An exposed patch of β-strands poses a chemical problem for a binder: greasy side chains lie next to polar ones, and covering the first must not leave the second without hydrogen-bond partners. The target here, a secretion system C-terminal sorting domain-containing protein from a Bacteroidales bacterium, presented such a surface to a nanobody.

Target sequence: MQSNSVMVLVLNNTLYVNLGKIIKRGNLIIHDASGKTIFKEQIEETNYEVIKLDQPQGKYWITIDSENDLTKKTFHLK

Starting nanobody: QVQLQESGGGLVQAGGSLRLSCAASGRGATLLVMGWFRKAPGKEREFVAAIIWSGGTIYYADSVKGRFAFSRDNAKNTVYLQMNSLKPEDTAVYYCVAIMLPLDPGGRRVMNFYWGQGTQVTVSS

Backbone model:
Amino acid sequence: MQSNSVMVLVLNNTLYVNLGKIIKRGNLIIHDASGKTIFKEQIEETNYEVIKLDQPQGKYWITIDSENDLTKKTFHLK
Amino acid sequence: QVQLQESGGGLVQAGGSLRLSCAASGRGATLLVMGWFRKAPGKEREFVAAIIWSGGTIYYADSVKGRFAFSRDNAKNTVYLQMNSLKPEDTAVYYCVAIMLPLDPGGRRVMNFYWGQGTQVTVSS
């Protein structure tokens, strides 16, 4: 398992996000399938986030936007 | 250092049962989640079952609900997966996963995903 890549584990409606590295400052953004932002939070001095989403089942995108890096991943809520 | 030790895989006929176990060991870590994923040839890694450690809530993939039973032993930081009514499509390498926080992160917030080496489960028809 590569330690520097973003990983998302979805347990029901909770996301356990490993950012792959410590991000000093950045943003974590989640969009639904229509492109609507449903969650946004600032990242400070961490390599992880735990996020509870009260949203319909379906496909979603997570974007990690830091000073030197932009990563997008998809995940599904069931 | 955190280590995951898996056991219980093997070869079984369809309809049979196997019990997997996974123990997490290591110093200075707060356990958040333990669970199981599986990887079959030609497929991506698939969630099987997991527990949120502090609350004890257990989640299953739809494909295994009613056939697999997840349990834990809090004192040993160990989880078990009882696999009943096994089908050939359950054939895969089963990986234990643990999500942990170090007790002393050095002033930074750090979470690590730990994976075992995997144990082969083969279900023959």
């Amino acid at each position: 398992m590569q330690s520097n890549s973003v990983m998302v584990l979805v347990l029901n409606n909770t996301l356990y996000v490993n950012l792959g590295k410590i991000i000093k400052r950045g943003n974590l953004i989640i969009h639904d399938a229509s492109g609507k932002t449903i969650f946004k939070e600032q990242i400070e001095e961490t390599n992880y986030e735990v996020i509870k989403l009260d949203q319909p089942q379906g496909k979603y995108w997570i974007t990690i936007d830091s000073e030197n890096d932009l990563t997008k991943k998809t995940f599904h809520l069931k | 250092q955190v280590q995951l030790q898996e056991s219980g895989g093997g070869l079984v006929q369809a309809g049979g049962s196997l019990r997997l176990s996974c123990a997490a060991s290591g110093r200075g870590a707060t356990l958040l989640v333990m669970g199981w994923f599986r990887k079959a040839p030609g497929k991506e890694r698939e969630f099987v079952a997991a527990i949120i450690w502090s609350g004890g809530t257990i989640y299953y993939a739809d494909s295994v609900k009613g056939r697999f039973a997840f349990s834990r032993d809090n004192a040993k930081n160990t989880v078990y997966l009882q696999m009943n009514s096994l089908k050939p499509e359950d054939t895969a390498v089963y990986y234990c996963v643990a999500i942990m926080l170090p007790l002393d992160p050095g002033g930074r917030r750090v979470m690590n995903f730990y994976w075992g080496q995997g144990t082969q489960v083969t279900v023959s028809s």

All structures were computed, and every statement about binding is a prediction drawn from a modelled interface, not a measurement. Numbering is sequential along each chain and follows no antibody scheme.

The target's strands supplied Met7, Leu9, Leu11, Tyr16, Val17, Asn18, Glu45, Tyr48 and Val50, and its loops added Asn12, Ile22, Thr46 and Asn47. At the start, binder Val33, Phe47, Ala50 and Tyr59 surrounded target Leu11, while framework residues Phe37 and Trp115 met target Leu9 and Met7. The binder's CDR3 loop stretched from target Tyr16 and Asn18 across to Ile22, Asn47 and Tyr48. Each trial edited the best design so far, called the template, and was compared with it.

## Trial 1: An edit in each CDR

T30I/I52T/V110L made predicted binding stronger and became the template. Binder Val110 had rested on target Asn47, whereas the longer leucine also reached Ile22. Binder Arg108 left Ile22 and hydrogen-bonded to the backbone of target Glu45, and binder Arg109 lost its hold on target Thr46. Binder Ile99 and Met111 gained packing on target Leu9 and Tyr16, respectively. Before and after, position 30 made no steady contact and position 52 only grazed the target. Leu110 was thus the likeliest contributor, although this trial did not isolate it.

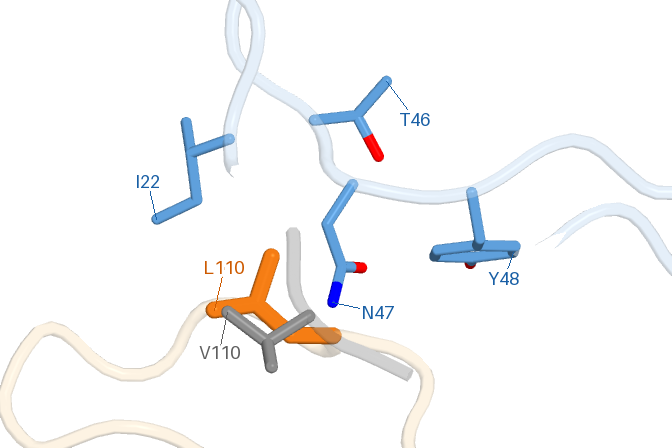
V110L beside target Ile22, Thr46, Asn47 and Tyr48, with the old side chain gray, the new one orange and the target's residues blue. Here and below, any dashes link polar atoms that lie close in one sampled model; the discussion ignores those that don't recur across predictions.

## Trial 2: Isoleucine at 59

Y59I left predicted binding about the same, so the template stood. In CDR2, tyrosine had covered target Leu11 and Asn12, and isoleucine kept only Leu11. Binder Thr52 also settled against that leucine, while Arg108 lost its hydrogen bond to the target's backbone.

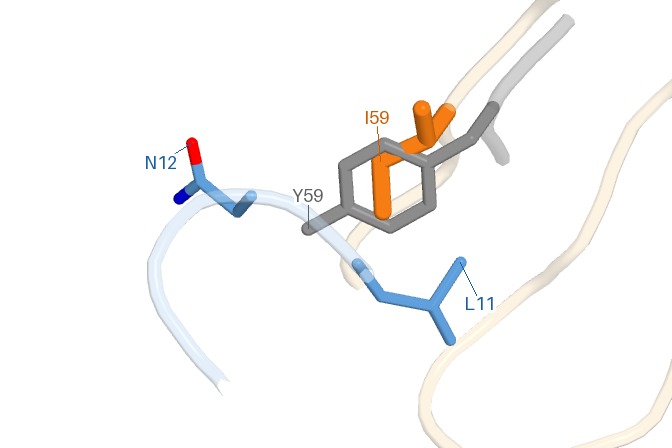
Y59I with target Leu11 and Asn12.

## Trial 3: Serine at 59

With Y59S, predicted binding was again essentially unchanged. The small serine hardly reached target Leu11 or Asn12, and binder Thr52 once more packed against Leu11. Either the tyrosine ring contributed little, or Thr52 made up for its loss.

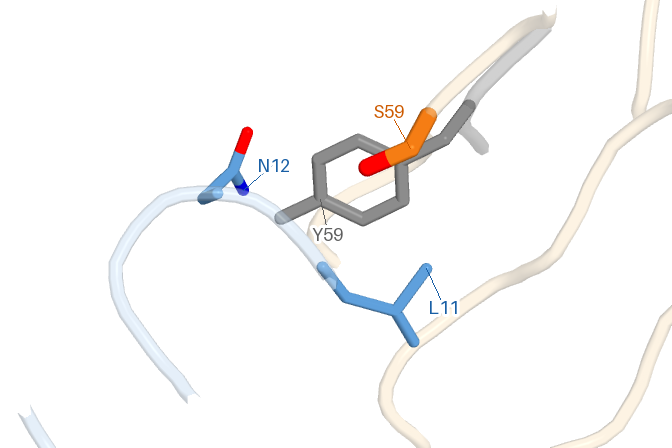
Y59S next to target Leu11 and Asn12.

## Trial 4: Positions 32, 59 and 111

Predicted binding was far weaker with L32F/Y59L/M111N, and the variant could not be placed reliably. In the template, Leu32 lay against target Tyr16, and Met111 packed against target Tyr16, Asn18 and Tyr48 while its backbone hydrogen-bonded to Asn18 and Asn47. A short, polar asparagine would probably fill that space poorly, but the other edits may have shared the blame.

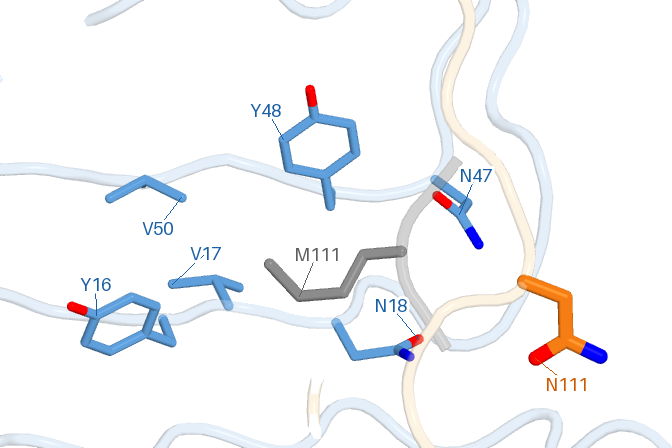
M111N laid onto the template's pose, among target Tyr16, Asn18, Asn47 and Tyr48.

## Trial 5: Positions 32, 99 and 108

L32F/I99T/R108K also made predicted binding much weaker, leaving no trustworthy structure. Binder Ile99 had covered target Leu9 and Tyr16, and binder Arg108 had held target Glu45 by a salt bridge and a hydrogen bond to its backbone. Threonine offers less nonpolar surface, and lysine keeps the charge with fewer hydrogen-bond donors. L32F was common to this trial and the previous one, which made it a suspect without isolating it.

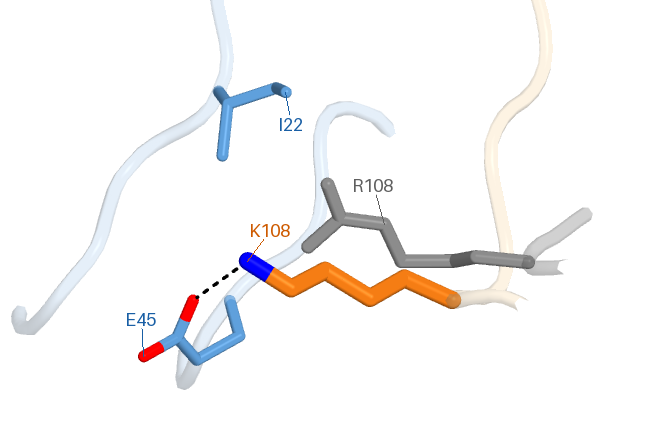
R108K near target Ile22 and Glu45.

## Trial 6: Methionine at 59

Y59M made no appreciable difference to predicted binding. The flexible methionine lay against target Leu11 and Asn12 as tyrosine had, so these contacts did not appear to need a ring.

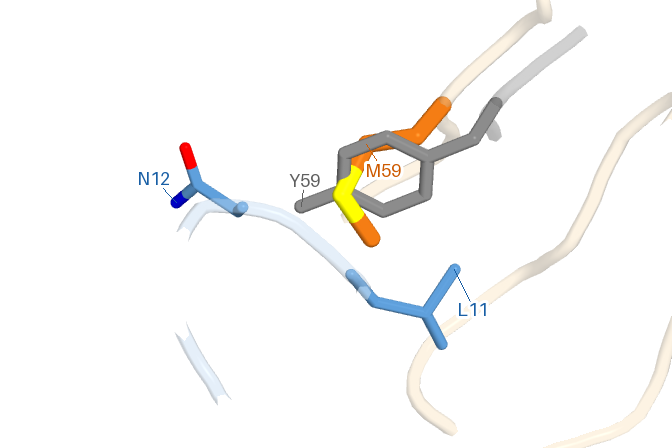
Y59M alongside target Leu11 and Asn12.

## Trial 7: Alanine at 101

L101A weakened predicted binding. Leu101, in the binder's CDR3, had leaned on target Tyr48, and the alanine variant had no dependable placement. A lone methyl group was probably too short to reach the ring.

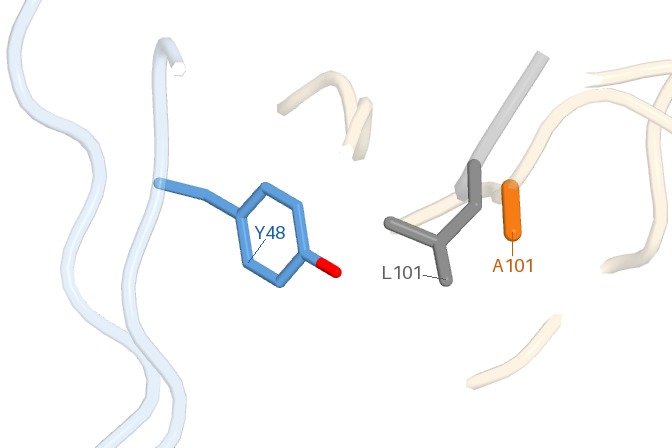
L101A facing target Tyr48.

## Trial 8: Valine at 110

The reversion L110V gave weaker predicted binding and an uncertain pose. Leucine had spanned target Ile22 and Asn47, whereas valine in the starting design had reached only Asn47. Because the binder kept Ile30 and Thr52, this trial isolated the benefit of Leu110, plausibly its extra reach.

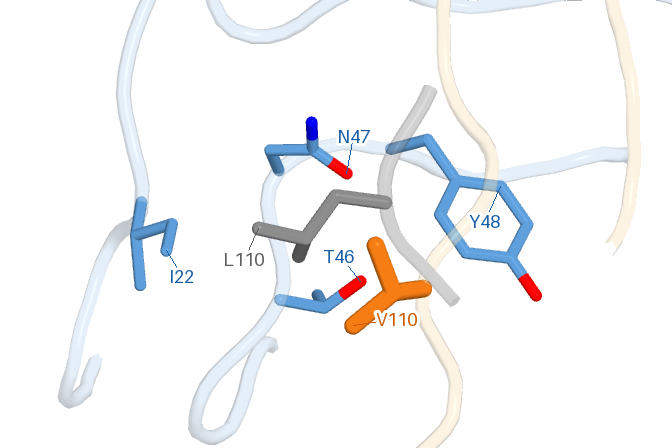
L110V with target Ile22, Thr46, Asn47 and Tyr48.

## Trial 9: Tyrosine at 113

After F113Y, predicted binding was weaker. Binder Phe113 had sat against target Met7 and Asn18. A hydroxyl at the ring's tip may have been crowded or buried without a partner, though the modelled complex was too uncertain to tell.

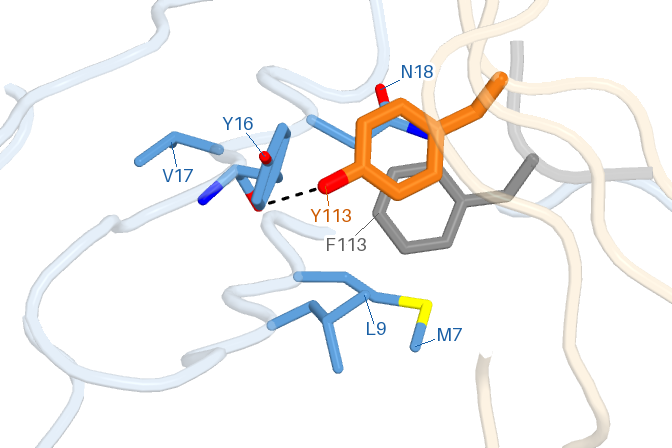
F113Y among target Met7, Leu9, Tyr16 and Asn18.

## Trial 10: Positions 59, 110 and 113

Y59F/L110A/F113L led to far weaker predicted binding, with no reliable arrangement of the chains. The CDR3 edits trimmed side chains that had covered target Ile22 and Asn47, and Met7 and Asn18. Lost packing at binder position 110 would agree with trial 8, but its share could not be separated.

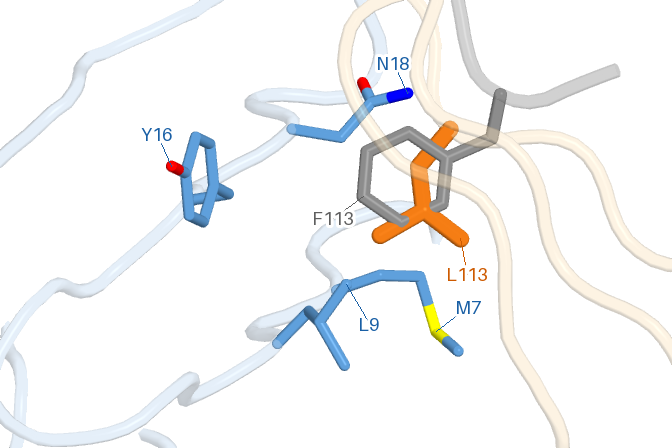
F113L beside target Met7, Leu9, Tyr16 and Asn18.

## Trial 11: Positions 33, 99 and 111

Predicted binding became much weaker with V33I/I99W/M111H. All three original residues had touched target Tyr16. Larger side chains at 33 and 99, with a rigid, polar ring at 111, may have overcrowded that region, although no credible pose emerged to confirm it.

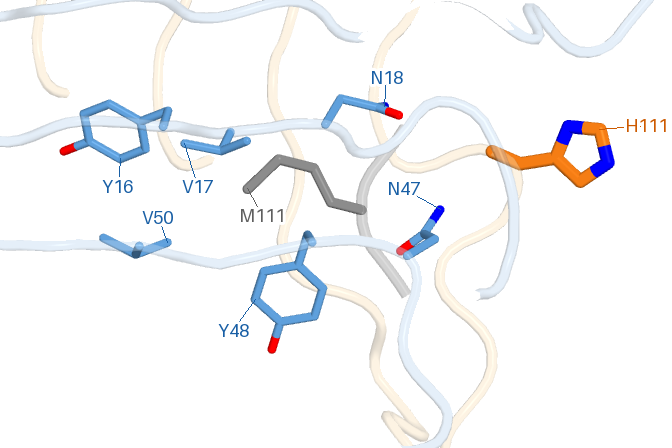
M111H laid onto the template's pose, near target Tyr16, Asn18, Asn47 and Tyr48.

## Trial 12: Valine at 111

M111V alone produced weaker predicted binding and left the binder's position in doubt. Methionine's long, unbranched chain had reached target Tyr16, Asn18 and Tyr48. Valine probably could not span them, and its branching close to the main chain may have disturbed the backbone hydrogen bonds to target Asn18 and Asn47.

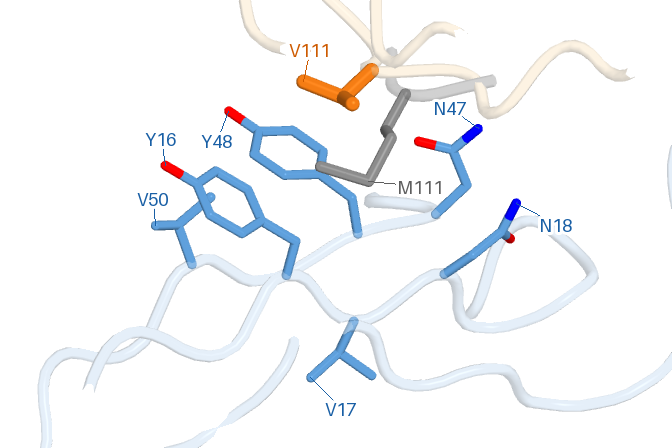
M111V among target Tyr16, Asn18, Asn47 and Tyr48.

## Trial 13: Isoleucine at 109

R109I made predicted binding weaker, although both residues only brushed target Tyr48. The losses appeared nearby: binder Arg108 gave up its salt bridge to target Glu45, and binder Met111 its packing on target Tyr16. The β-branched isoleucine may therefore have acted indirectly, by altering the shape of CDR3.

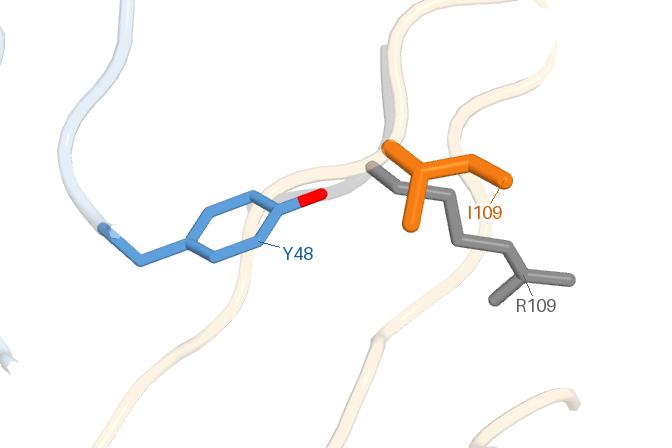
R109I near target Tyr48.

## Trial 14: Phenylalanine at 59

Predicted binding held level with Y59F. The ring still covered target Leu11 and Asn12, so the hydroxyl seemed dispensable. Binder Arg108 lost its hydrogen bond to the backbone of target Glu45 at no evident cost.

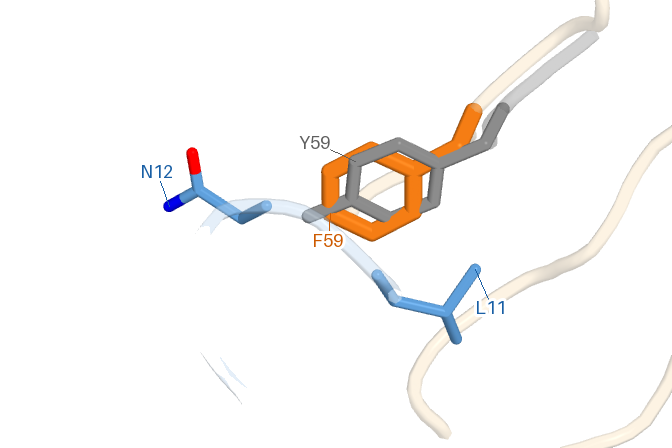
Y59F with target Leu11 and Asn12.

## Trial 15: Tyrosine at 109

R109Y roughly matched the template in predicted binding. Like arginine, tyrosine only skimmed target Tyr48. Binder Arg108 lost its hydrogen bond to the backbone of target Glu45 but kept the salt bridge. Read with trial 13, this suggested that shape mattered more than charge at 109.

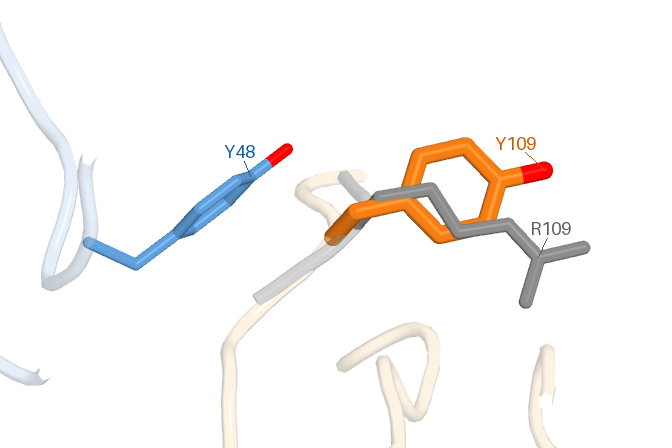
R109Y next to target Tyr48.

## Trial 16: Positions 50, 59 and 113

A50F/Y59W/F113T left predicted binding about where it was. Both new rings lay against target Leu11, and the tryptophan also met Asn12, while binder Thr113 lost target Met7 and scarcely reached Asn18. Binder Thr52, Thr57 and Leu110 gained packing on target Leu11, Asn12 and Thr46, respectively. In exchange, binder Phe37 and Ile99 came away from target Leu9, and binder Phe47 from Leu11. Gains around CDR2 may have offset the losses, and the edits were not kept.

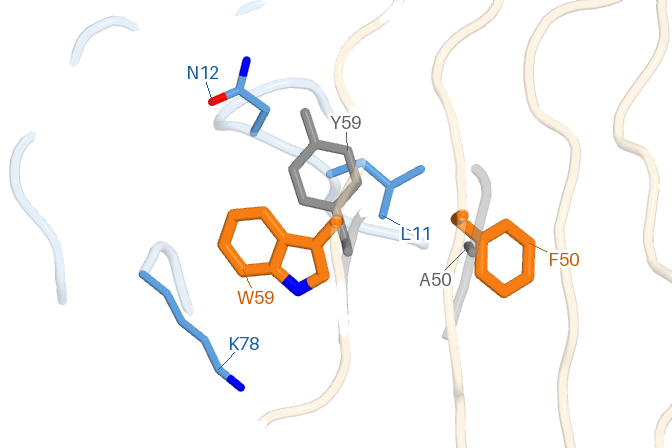
Y59W and A50F with target Leu11, Asn12 and Lys78.

## Trial 17: Positions 59, 110 and 112

With Y59F/L110N/N112K, predicted binding was far weaker and the complex could not be modelled with confidence. Asparagine put an amide where leucine had met target Ile22, and lysine added charge where binder Asn112 had lightly touched target Asn18 and Asn47. Since Y59F alone was neutral, one or both CDR3 edits were probably responsible.

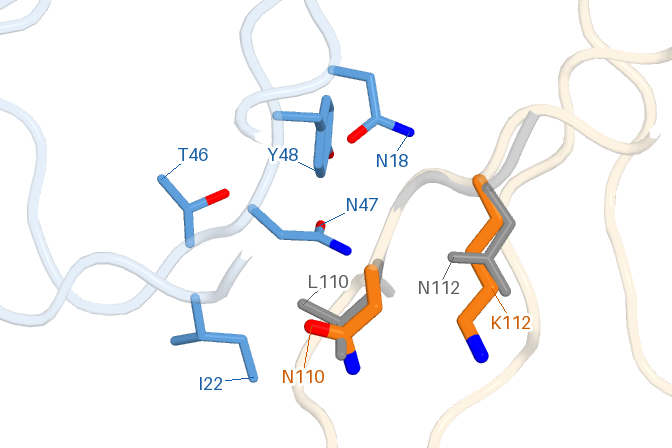
L110N and N112K near target Asn18, Ile22 and Asn47.

## Trial 18: Leucine at 102

P102L gave stronger predicted binding and was carried into the template. Neither residue made lasting contact with the target, and the only contact change was the loss of binder Arg108's hydrogen bond to the backbone of target Glu45. The contacts did not explain the gain, though removing proline's constraint may have let CDR3 settle more comfortably.

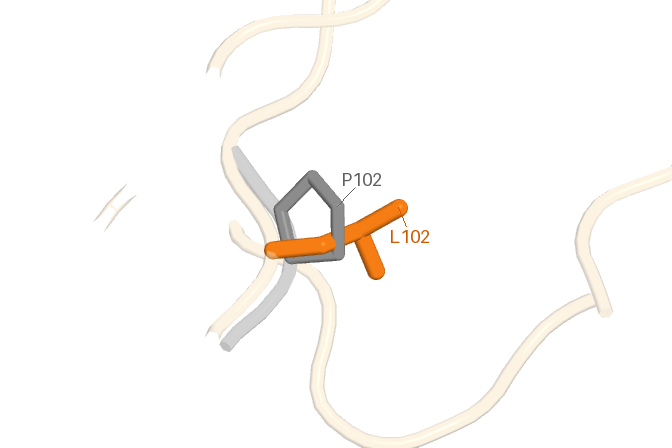
P102L, with no target residue close enough to be drawn.

## Trial 19: Tyrosine at 101

Predicted binding grew stronger again with L101Y, which was also kept. Tyrosine packed against target Tyr48 as leucine had. Binder Asn112 gained a hydrogen bond to target Asn47, while binder Leu32 left target Tyr16. Together with the alanine result, this suggested that a broad side chain at 101 suited the target's aromatic ring.

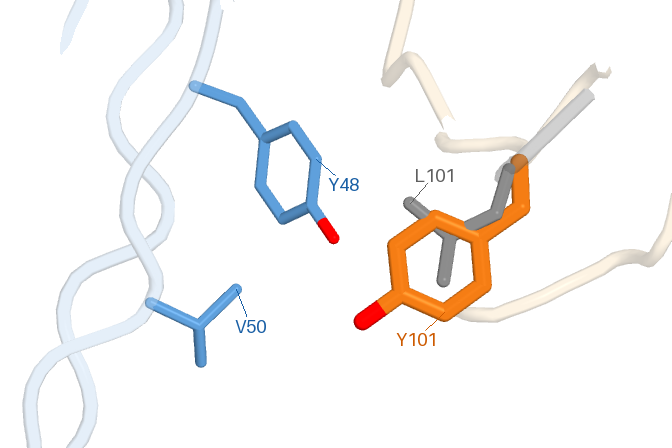
L101Y beside target Tyr48 and Val50.

## The resulting design

The best design carried T30I/I52T/L101Y/P102L/V110L. Its predicted binding was far stronger than that of the starting nanobody, and its interface was modelled with moderate confidence.

Final nanobody: QVQLQESGGGLVQAGGSLRLSCAASGRGAILLVMGWFRKAPGKEREFVAAITWSGGTIYYADSVKGRFAFSRDNAKNTVYLQMNSLKPEDTAVYYCVAIMYLLDPGGRRLMNFYWGQGTQVTVSS

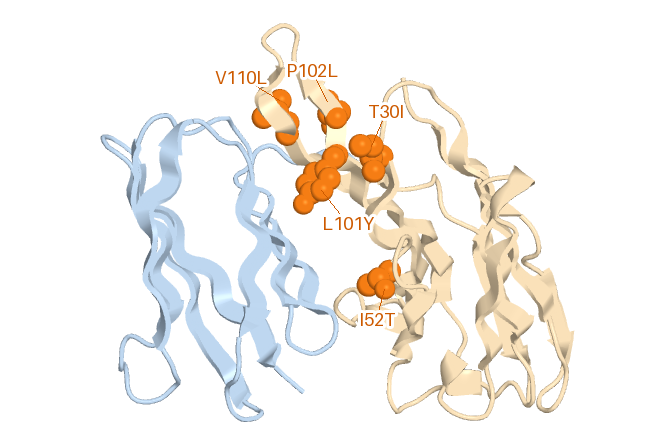
The whole final complex, with the target pale blue, the binder pale orange and the side chains that differ from the start as orange spheres.

The predictions favored broad nonpolar cover of the target's strands, with polar contacts alongside. Binder Val33, Phe37, Phe47, Ala50, Ile99 and Trp115 covered target Met7, Leu9, Leu11 and Tyr16, though none was edited alone. Binder Arg108 paired with target Glu45, Asn112 hydrogen-bonded to target Asn47, and the backbone of Met111 engaged target Asn18 and Asn47.

The clearest preferences lay in CDR3: tyrosine at 101 against target Tyr48, leucine at 110 reaching target Ile22, and methionine at 111 spanning target Tyr16 and Tyr48. Leucine was favored over proline at 102, and phenylalanine over tyrosine at 113, where threonine was tolerated in the company of larger CDR2 residues. Binder position 59 accepted small, aliphatic and aromatic side chains without gain. The predictions argued against shortening 101, 110 or 111, against isoleucine at 109 and, less certainly because the edits came in groups, against added bulk or polarity around target Tyr16.